Nanobody mutations against the N-acetyltransferase domain of mycothiol acetyltransferase

The surface covered by the starting nanobody ran along the target's N-terminal strand and the loop after it, taking in a second loop and part of a helix nearby. The target was the N-acetyltransferase domain of mycothiol acetyltransferase from Segniliparus rotundus. All structures and binding outcomes described here were computed, not measured.

Target sequence: VSVRQYQGPQDDEELLRVNNAAFDWHPEQGGWSIEKLRERLAQPWVDPAGIFLARDEQDRLIGFHWTRTHPQTQTEHKLGEVYVLGVDPACHCKGLGKALTLVGLRHLRDQGLAQAKLYVEQTNAPALATYRGLGFTVHAQDVAYVRG

Starting nanobody: QVQLVETGGGLVQPGGSLRLSCTASGFGFRYYAMRWVRQAPGKGLEWLSGISANGLITTYADSVKGRFTISRDNAKNTLYLQMNSLQPDDTAVYFCAAISLSYDLRTGKPHIEAYWGQGTQVTVSS

Here is the predicted structure of the unmutated complex.
């Protein structure tokens, strides 16, 4: 398994496939068209170098971690975010979600961010268990923070 | 073919200013974080500044903070370094670099790949 950043539109079809497979249950993240994916990638805040793609030995995409950086404002510190973390459910890849989370958190730390946050629904027990194992704590509503 | 070309170097008096440009071709410039690095005579490489792929996050070494400003224009595939209040200690060859991080989960170690320019000479002398 190797992990590299997003490198352009040649990654889009597999990124879409894994997103839709990982989130087929999700009303907002699942069922995306290629046009919706490209629209989201075009948002001004998106940092392509902060989208990490995991591939197996056959060069098939099996997971991704899409990070987000929130710039410092007058009311908030500069903050990192685990924006979307998806693993292909057909992959029997133990620990891939944790490994991808750590890769993204390292990227955020290297940008000078001391904290990262994520949003997770309280009914998503597998995701909550993973994030608690990595040291995240629930802070407000569905927001968790960890020091980097 | 990947290419990064620095321009804008030259001779300048102490207290002067220069603007370096780095023009990219042969790869998707807008998808890469960029860095400026310099090498003074007889010294190793010194990281100066970095900018995220989307241009929203910039970082600076303490030695240049407040005097240098990194920026980029993704429509022109060009990275910039505005250098103000130049001093003789700023004399160096200045390089731009495009940074790509990869990570082999079998070894657990990150691997940083970079495309480098050939550099442009900046000389600060009276």
């Amino acid at each position: 398994v190797s992990v590299r950043q997003y490198q352009g539109p040649q990654d889009d079809e597999e990124l879409l496939r894994v997103n839709n497979a990982a989130f087929d249950w999700h009303p907002e993240q699942g069922g995306w068209s290629i046009e919706k994916l490209r629209e989201r990638l075009a948002q001004p805040w998106v940092d392509p170098a902060g989208i990490f793609l995991a591939r197996d030995e056959q060069d098939r995409l099996i997971g991704f971690h899409w990070t987000r950086t929130h710039p410092q404002t007058q009311t908030e510190h500069k903050l990192g975010e685990v924006y979307v973390l998806g693993v292909d459910p057909a992959c029997h890849c133990k620990g891939l979600g944790k490994a991808l989370t750590l890769v993204g958190l390292r990227h955020l730390r290297d940008q000078g961010l001391a904290q990262a946050k994520l949003y997770v629904e309280q009914t998503n027990a597998p995701a909550l268990a993973t994030y608690r194992g990595l040291g995240f704590t629930v802070h407000a509503q569905d927001v968790a923070y960890v020091r980097g | 073919q990947v290419q990064l070309v620095e321009t804008g170097g030259g001779l300048v008096q102490p207290g002067g200013s220069l603007r370096l440009s780095c023009t990219a071709s042969g790869f998707g410039f807008r998808y890469y974080a960029m860095r400026w690095v310099r090498q003074a005579p007889g010294k190793g490489l010194e990281w100066l500044s970095g900018i995220s792929a989307n241009g929203l996050i910039t970082t600076y070494a303490d030695s240049v903070k407040g005097r240098f400003t990194i920026s980029r224009d993704n429509a022109k595939n060009t990275l910039y370094l505005q250098m103000n209040s130049l001093q003789p200690d700023d004399t160096a060859v200045y390089f731009c670099a495009a940074i790509s991080l990869s990570y082999d989960l079998r070894t657990g170690k990150p691997h940083i790949e970079a495309y480098w320019g050939q550099g442009t000479q900046v000389t600060v002398s009276s």

Numbering is sequential along each chain and follows no antibody scheme. Every mutation was made in the binder.

Trial 1. Two CDR1 aromatics were changed, Y to W at position 31 and Y to F at position 32. Y31 had made a backbone hydrogen bond to target Q5 and rested against target Y6, Q7, G8, P9 and P48, while Y32 only grazed target Q5 and Q7. The variant underperformed the starting design in silico and was dropped. It could not be placed reliably on the target, so the bulkier indole and the missing hydroxyl both remained possible causes.

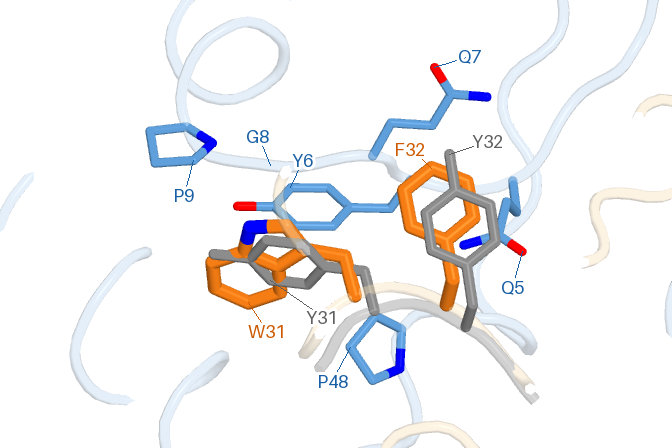
Y to W at position 31 and Y to F at position 32 near target Q5 to P9 and P48, with old side chains gray, new ones orange and target residues blue. In every panel, a dashed line is a polar contact in that particular model; only those that persist from model to model count as bonds in the text.

Trial 2. Y to T at position 31 was paired with L to I at position 56, in CDR2. Y31 had lain along the target's Q5 to P9 stretch, and L56 had brushed target P44 and W45. This pair performed about level with the starting design in silico and was not kept. The binder shifted: T31 just reached target Y119, I56 met target H26, P27 and E28, and binder A53, I57 and L101 picked up target Y119, W25 and V138, respectively. These new contacts may have offset the loss of the tyrosine's, so the tie did not show that threonine suited the original site.

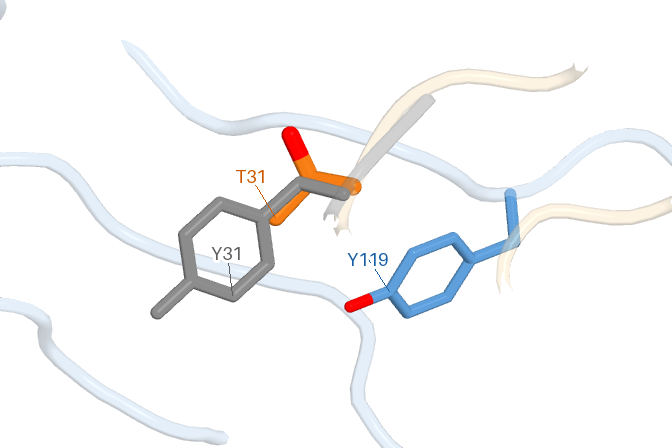
Y to T at position 31 near target Y119, with the old binder laid onto the new pose.

Trial 3. Each CDR took one mutation: Y to V at position 31, A to R at position 53 and L to Y at position 105. Y31 had covered the loop after the target's first strand, and A53 had lightly touched target D47, P48 and A49. L105 had shared a backbone hydrogen bond with target V1 and leaned on target V1, V3 and A99. In silico, the combination underperformed, leaving the starting design in place. No dependable binding mode emerged. Lost aromatic surface or crowding by the two larger side chains could have been responsible.

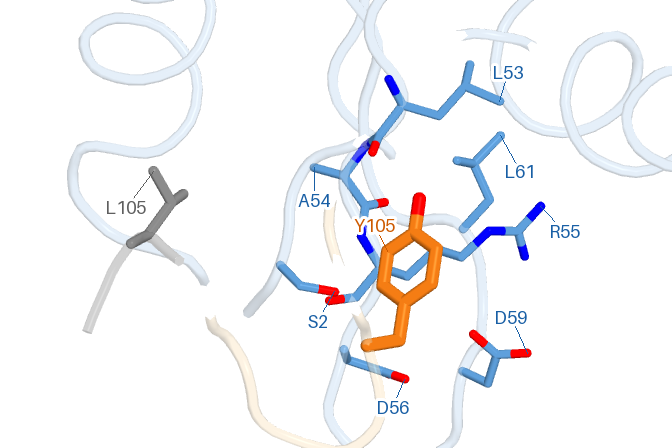
L to Y at position 105, with the variant laid onto the earlier pose, near target S2, L53 to D56, D59 and L61.

Trial 4. The mutations were A to G at position 53 and S to Q at position 100, in CDR3. Both old residues had made only glancing contact, A53 with target D47 to A49 and S100 with target Q5 and Q7. This variant underperformed in silico and was discarded. Its position on the target was uncertain. Glycine may have loosened CDR2, or glutamine may have been too long for the space that serine occupied.

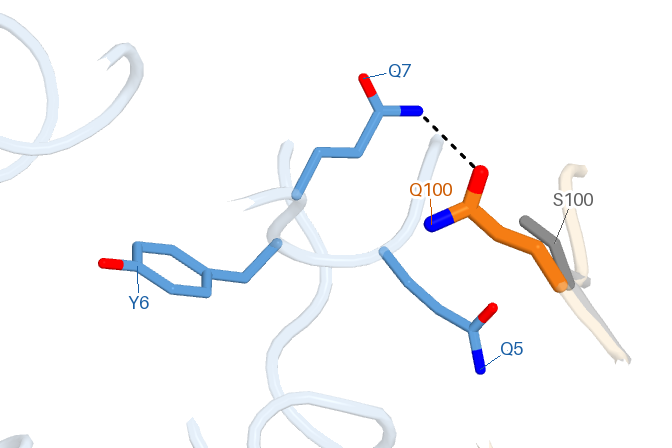
S to Q at position 100 beside target Q5, Y6 and Q7.

Trial 5. S to K at position 52, in CDR2, came with P to Y at position 110, in CDR3. S52 had skimmed target D47 and Q111, and binder P110 had no consistent contact. The pair underperformed the starting design in silico and was set aside. With no trustworthy pose, there was no evidence that lysine paired with target D47. Proline restricts the backbone, so its removal might have changed the shape of CDR3 even without breaking a contact.

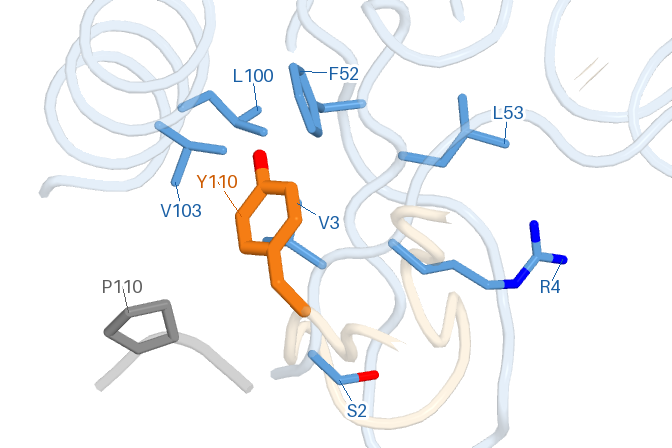
P to Y at position 110, with the variant overlaid on the earlier pose, near target S2 to R4, F52, L53, L100 and V103.

Trial 6. Two tyrosines were replaced, Y to M at position 31 and Y to H at position 103. Y31 had contacted target Q5 to P9 and P48. In CDR3, Y103 had bonded backbone to backbone with target V3 and lain against target V103. The result underperformed in silico, so both tyrosines stayed. The complex could not be modelled with confidence. Flexible methionine and the smaller, more polar histidine may each have covered the target less well than a broad tyrosine ring.

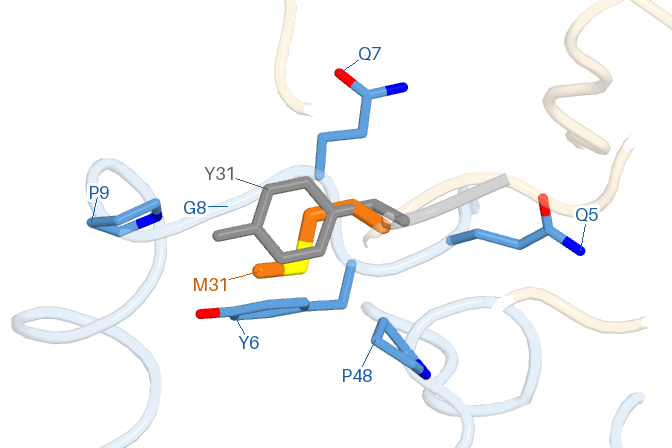
Y to M at position 31 beside target Q5 to P9 and P48.

Trial 7. I to T at position 57, in CDR2, was combined with H to K at position 111, in CDR3. I57 had rested on target T69, a strand residue, while H111 had no regular partner. This variant outperformed the starting design in silico and became the best design so far. The pose shifted, bringing T57 against target Q111 and giving binder S100 a hydrogen bond to target Q7. Binder K111 made no lasting contact. A small polar side chain plausibly suited the glutamine at the helix end, although the two mutations were not separated.

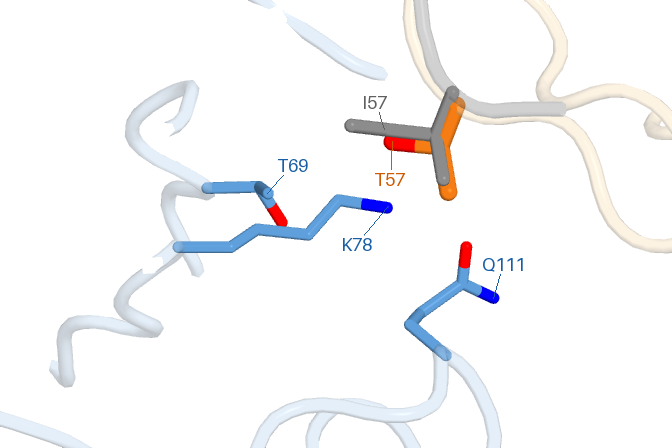
I to T at position 57 with target T69, K78 and Q111.

Trial 8. CDR3 received L to W at position 105 and E to Y at position 113. L105 had touched target V1, V3 and A99 and bonded to the backbone of V1, whereas E113 had no stable contact. The pair outperformed the best design so far by a wide margin in silico, and both mutations were carried forward. W105 hydrogen bonded to the backbone of target V1 and spread across target V1, G95, L96 and A99. Y113 found no steady partner. Elsewhere, binder Y32 settled against target Q5 and bonded to Q7, and binder R35 formed a salt bridge with target D110. Binder Y31, N54 and S100 lost their links to target P9 (packing), V46 (packing) and Q7 (hydrogen bond), respectively. The large indole probably filled the nonpolar patch between the target's N-terminus and the helix start better than leucine, though Y113 could have helped indirectly.

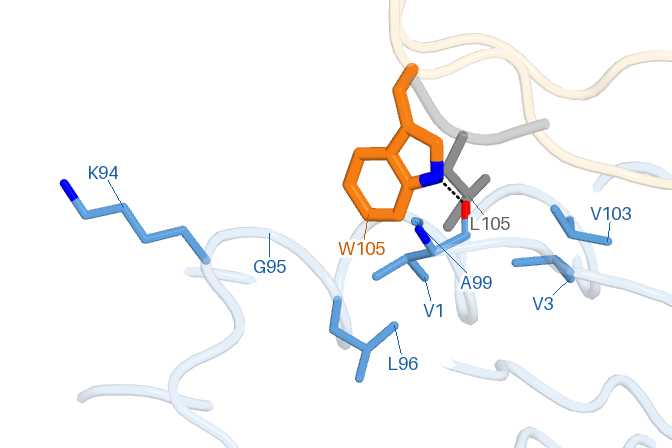
L to W at position 105 among target V1, V3, K94 to L96, A99 and V103.

Trial 9. Three residues reverted: T to I at position 57, W to L at position 105 and K to H at position 111. T57 had touched target Q111, W105 had covered target V1, G95, L96 and A99, and K111 had no persistent contact. The variant underperformed heavily in silico, and the reversions were rejected. I57 reached target T69 and Q111 and H111 stayed unengaged, while L105 contacted only target V1 and V3. Some starting contacts returned, but binder Y32 lost its hold on target Q5 and Q7, and the R35 salt bridge disappeared. Since Y113 was still present, it could not sustain the gain alone. The contacts suggested W105 as a major contributor without isolating it.

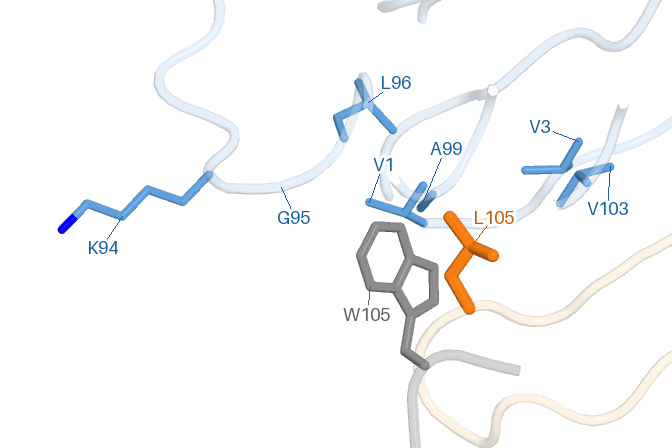
W to L at position 105 among target V1, V3, K94 to L96, A99 and V103.

Trial 10. The mutations were R to E at position 30, in CDR1, and S to T at position 100 and I to T at position 112, in CDR3. R30 had grazed target P48, S100 had grazed target Q5, and I112 had leaned on target R106. In silico, this set outperformed the best design so far and replaced it. T100 hydrogen bonded to target Q5, and neighbouring L101 gained contact with target V103. E30 stayed marginal, and T112 kept only slight contact with target R106. Threonine's branched side chain may have held its hydroxyl toward the glutamine and steadied the loop, but the credit belonged to the three mutations together.

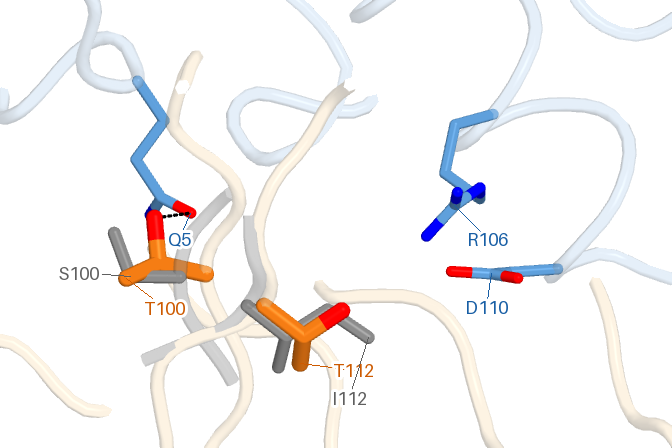
I to T at position 112 and S to T at position 100 with target Q5, R106 and D110.

Trial 11. Y to R at position 32 was joined by T to Q at position 100. Y32 had lain against target Q5 and bonded to Q7, and T100 had bonded to target Q5. The variant underperformed in silico and was not retained. R32 hydrogen bonded to the backbone of target Y6, while Q100 only brushed target R4 and Q5. Binder L101 took over from Y31 in making a backbone bond to target Q5, but lost target V103. The long, flexible side chains apparently matched the target's two glutamines less well than a ring and a short hydroxyl group.

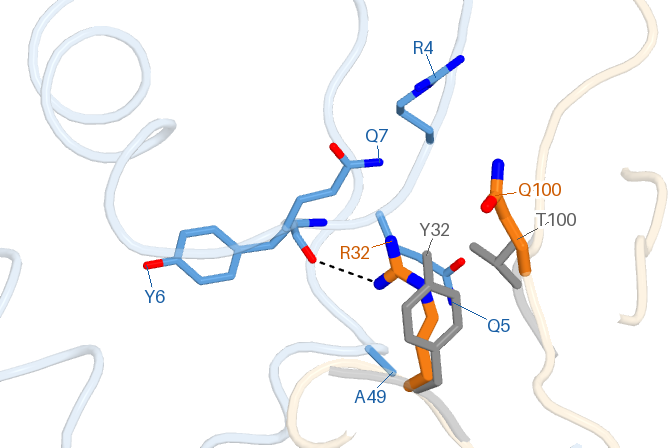
Y to R at position 32 and T to Q at position 100 near target R4 to Q7 and A49.

Trial 12. Two rings were exchanged, Y to H at position 31 and W to F at position 105. Y31 had engaged target Q5 to G8 and P48, and W105 had spanned target V1, G95, L96 and A99. This design underperformed by a large margin in silico and was dropped. It had no reliable pose. Phenylalanine offers less surface than tryptophan and no side-chain hydrogen bond donor, which may have mattered, but so may the smaller ring at position 31.

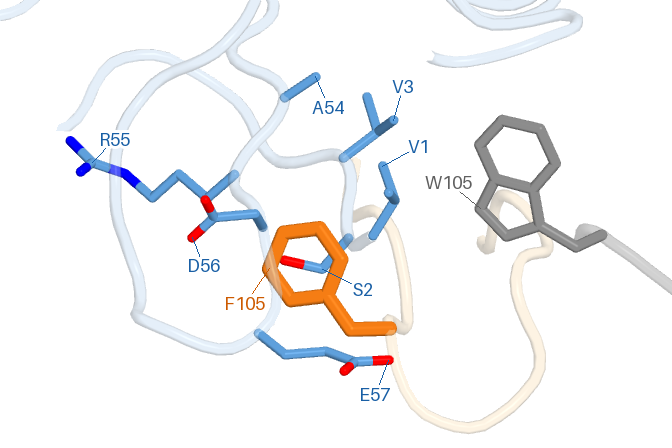
W to F at position 105, with the variant laid onto the earlier pose, near target V1 to V3 and A54 to E57.

Trial 13. A to W at position 33, in CDR1, accompanied N to F at position 54, in CDR2. A33 had just reached target A49, while N54 had bonded to the backbone of target W45 and V46 and rested on D47. The pair strongly underperformed in silico, and neither was kept. No convincing complex was predicted. Phenylalanine cannot reproduce the amide's hydrogen bonds, and tryptophan may not have fitted where alanine sat.

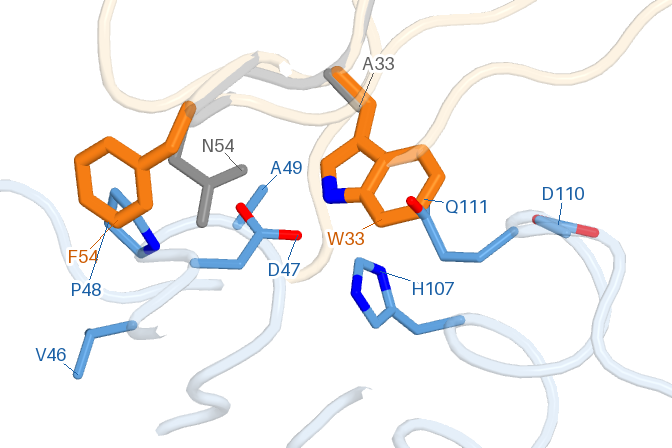
N to F at position 54 and A to W at position 33, overlaid on the earlier pose, near target V46 to A49, H107, D110 and Q111.

Trial 14. The mutations were Y to A at position 32 and S to A at position 52. Y32 had engaged target Q5 and Q7, and S52 had sat at the edge of target D47 and Q111. The best design so far greatly outperformed this variant in silico and stood unchanged. The variant's placement was unresolved. Removing the tyrosine's ring and hydrogen bond seemed the likelier cause, though the serine hydroxyl could also have played a part.

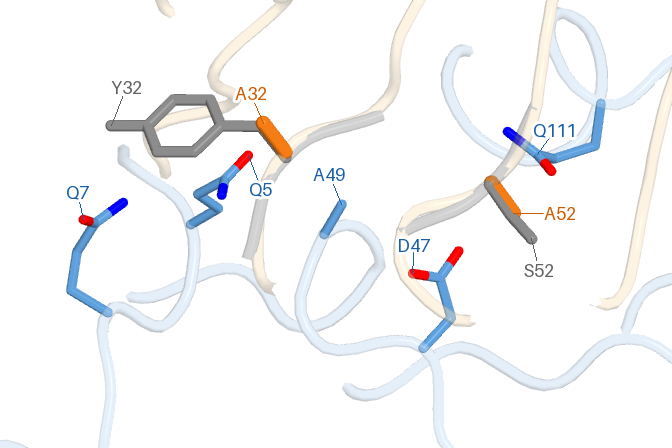
Y to A at position 32 and S to A at position 52, laid onto the earlier pose, near target Q5, Q7, D47, A49 and Q111.

Trial 15. Adjacent CDR3 residues were changed, S to V at position 102 and Y to L at position 103. S102 had hydrogen bonded to the backbone of target V3, and Y103 had nestled among target V3, A99, L102 and V103. The variant underperformed sharply in silico and was discarded. Its contacts could not be read with confidence. Valine lacks serine's hydroxyl, and leucine may have been too short to bridge the strand and helix.

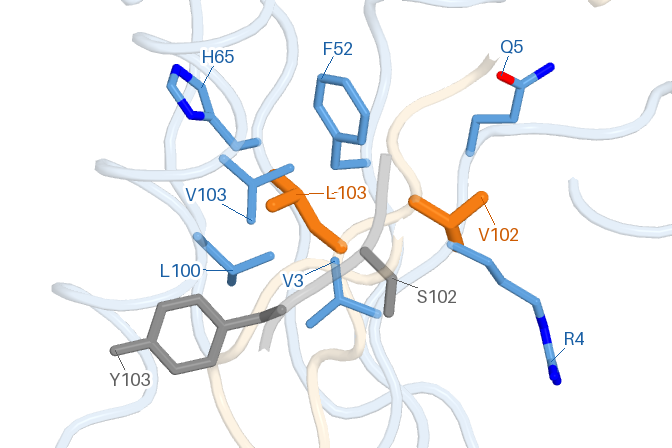
Y to L at position 103 and S to V at position 102, overlaid on the earlier pose, near target V3 to Q5, F52, H65, L100 and V103.

The best design overall came from trial 10. It far outperformed the start in silico and had a confidently predicted interface. It carried T57 and K111 from trial 7, W105 and Y113 from trial 8, and E30, T100 and T112 from trial 10.

Final nanobody: QVQLVETGGGLVQPGGSLRLSCTASGFGFEYYAMRWVRQAPGKGLEWLSGISANGLTTTYADSVKGRFTISRDNAKNTLYLQMNSLQPDDTAVYFCAAITLSYDWRTGKPKTYAYWGQGTQVTVSS

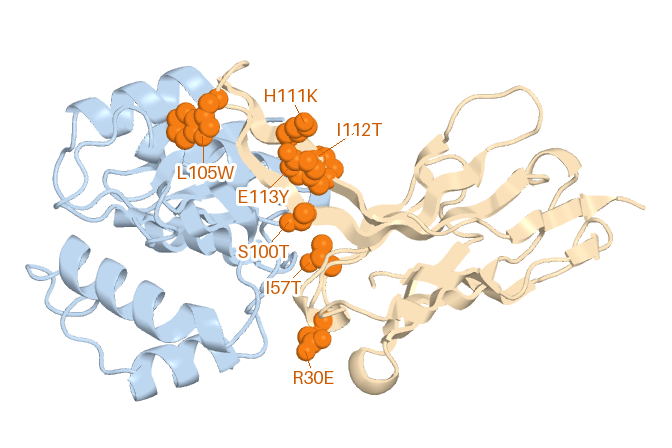
The whole final complex, with the target pale blue, the binder pale orange and side chains that differ from the start as orange spheres.

For this target, the predictions favored a CDR3 that laid large nonpolar side chains across the N-terminus and the nearby helix. Tryptophan at binder position 105 covered target V1, G95, L96 and A99, and tyrosine at 103 bridged strand and helix. Binder L101 and P110 extended that cover to target R106, with L101 also reaching target F52 and H107.

Around this patch, they favored tyrosines at binder positions 31 and 32 against target Q5 to G8, along with short polar side chains. Binder T100 bonded to target Q5, binder S102 and N54 bonded to the target's backbone, and binder T57 and T59 rested on target Q111. Binder R35 supplied a positive charge opposite target D110.

The predictions disfavored variants that shrank the rings at binder positions 32, 103 or 105, put bulky residues at 33 or 52 to 54, or placed glutamine at 100. No variant lacking Y31 kept the original pose with confidence. Because every trial changed several residues, these preferences were inferred from combinations.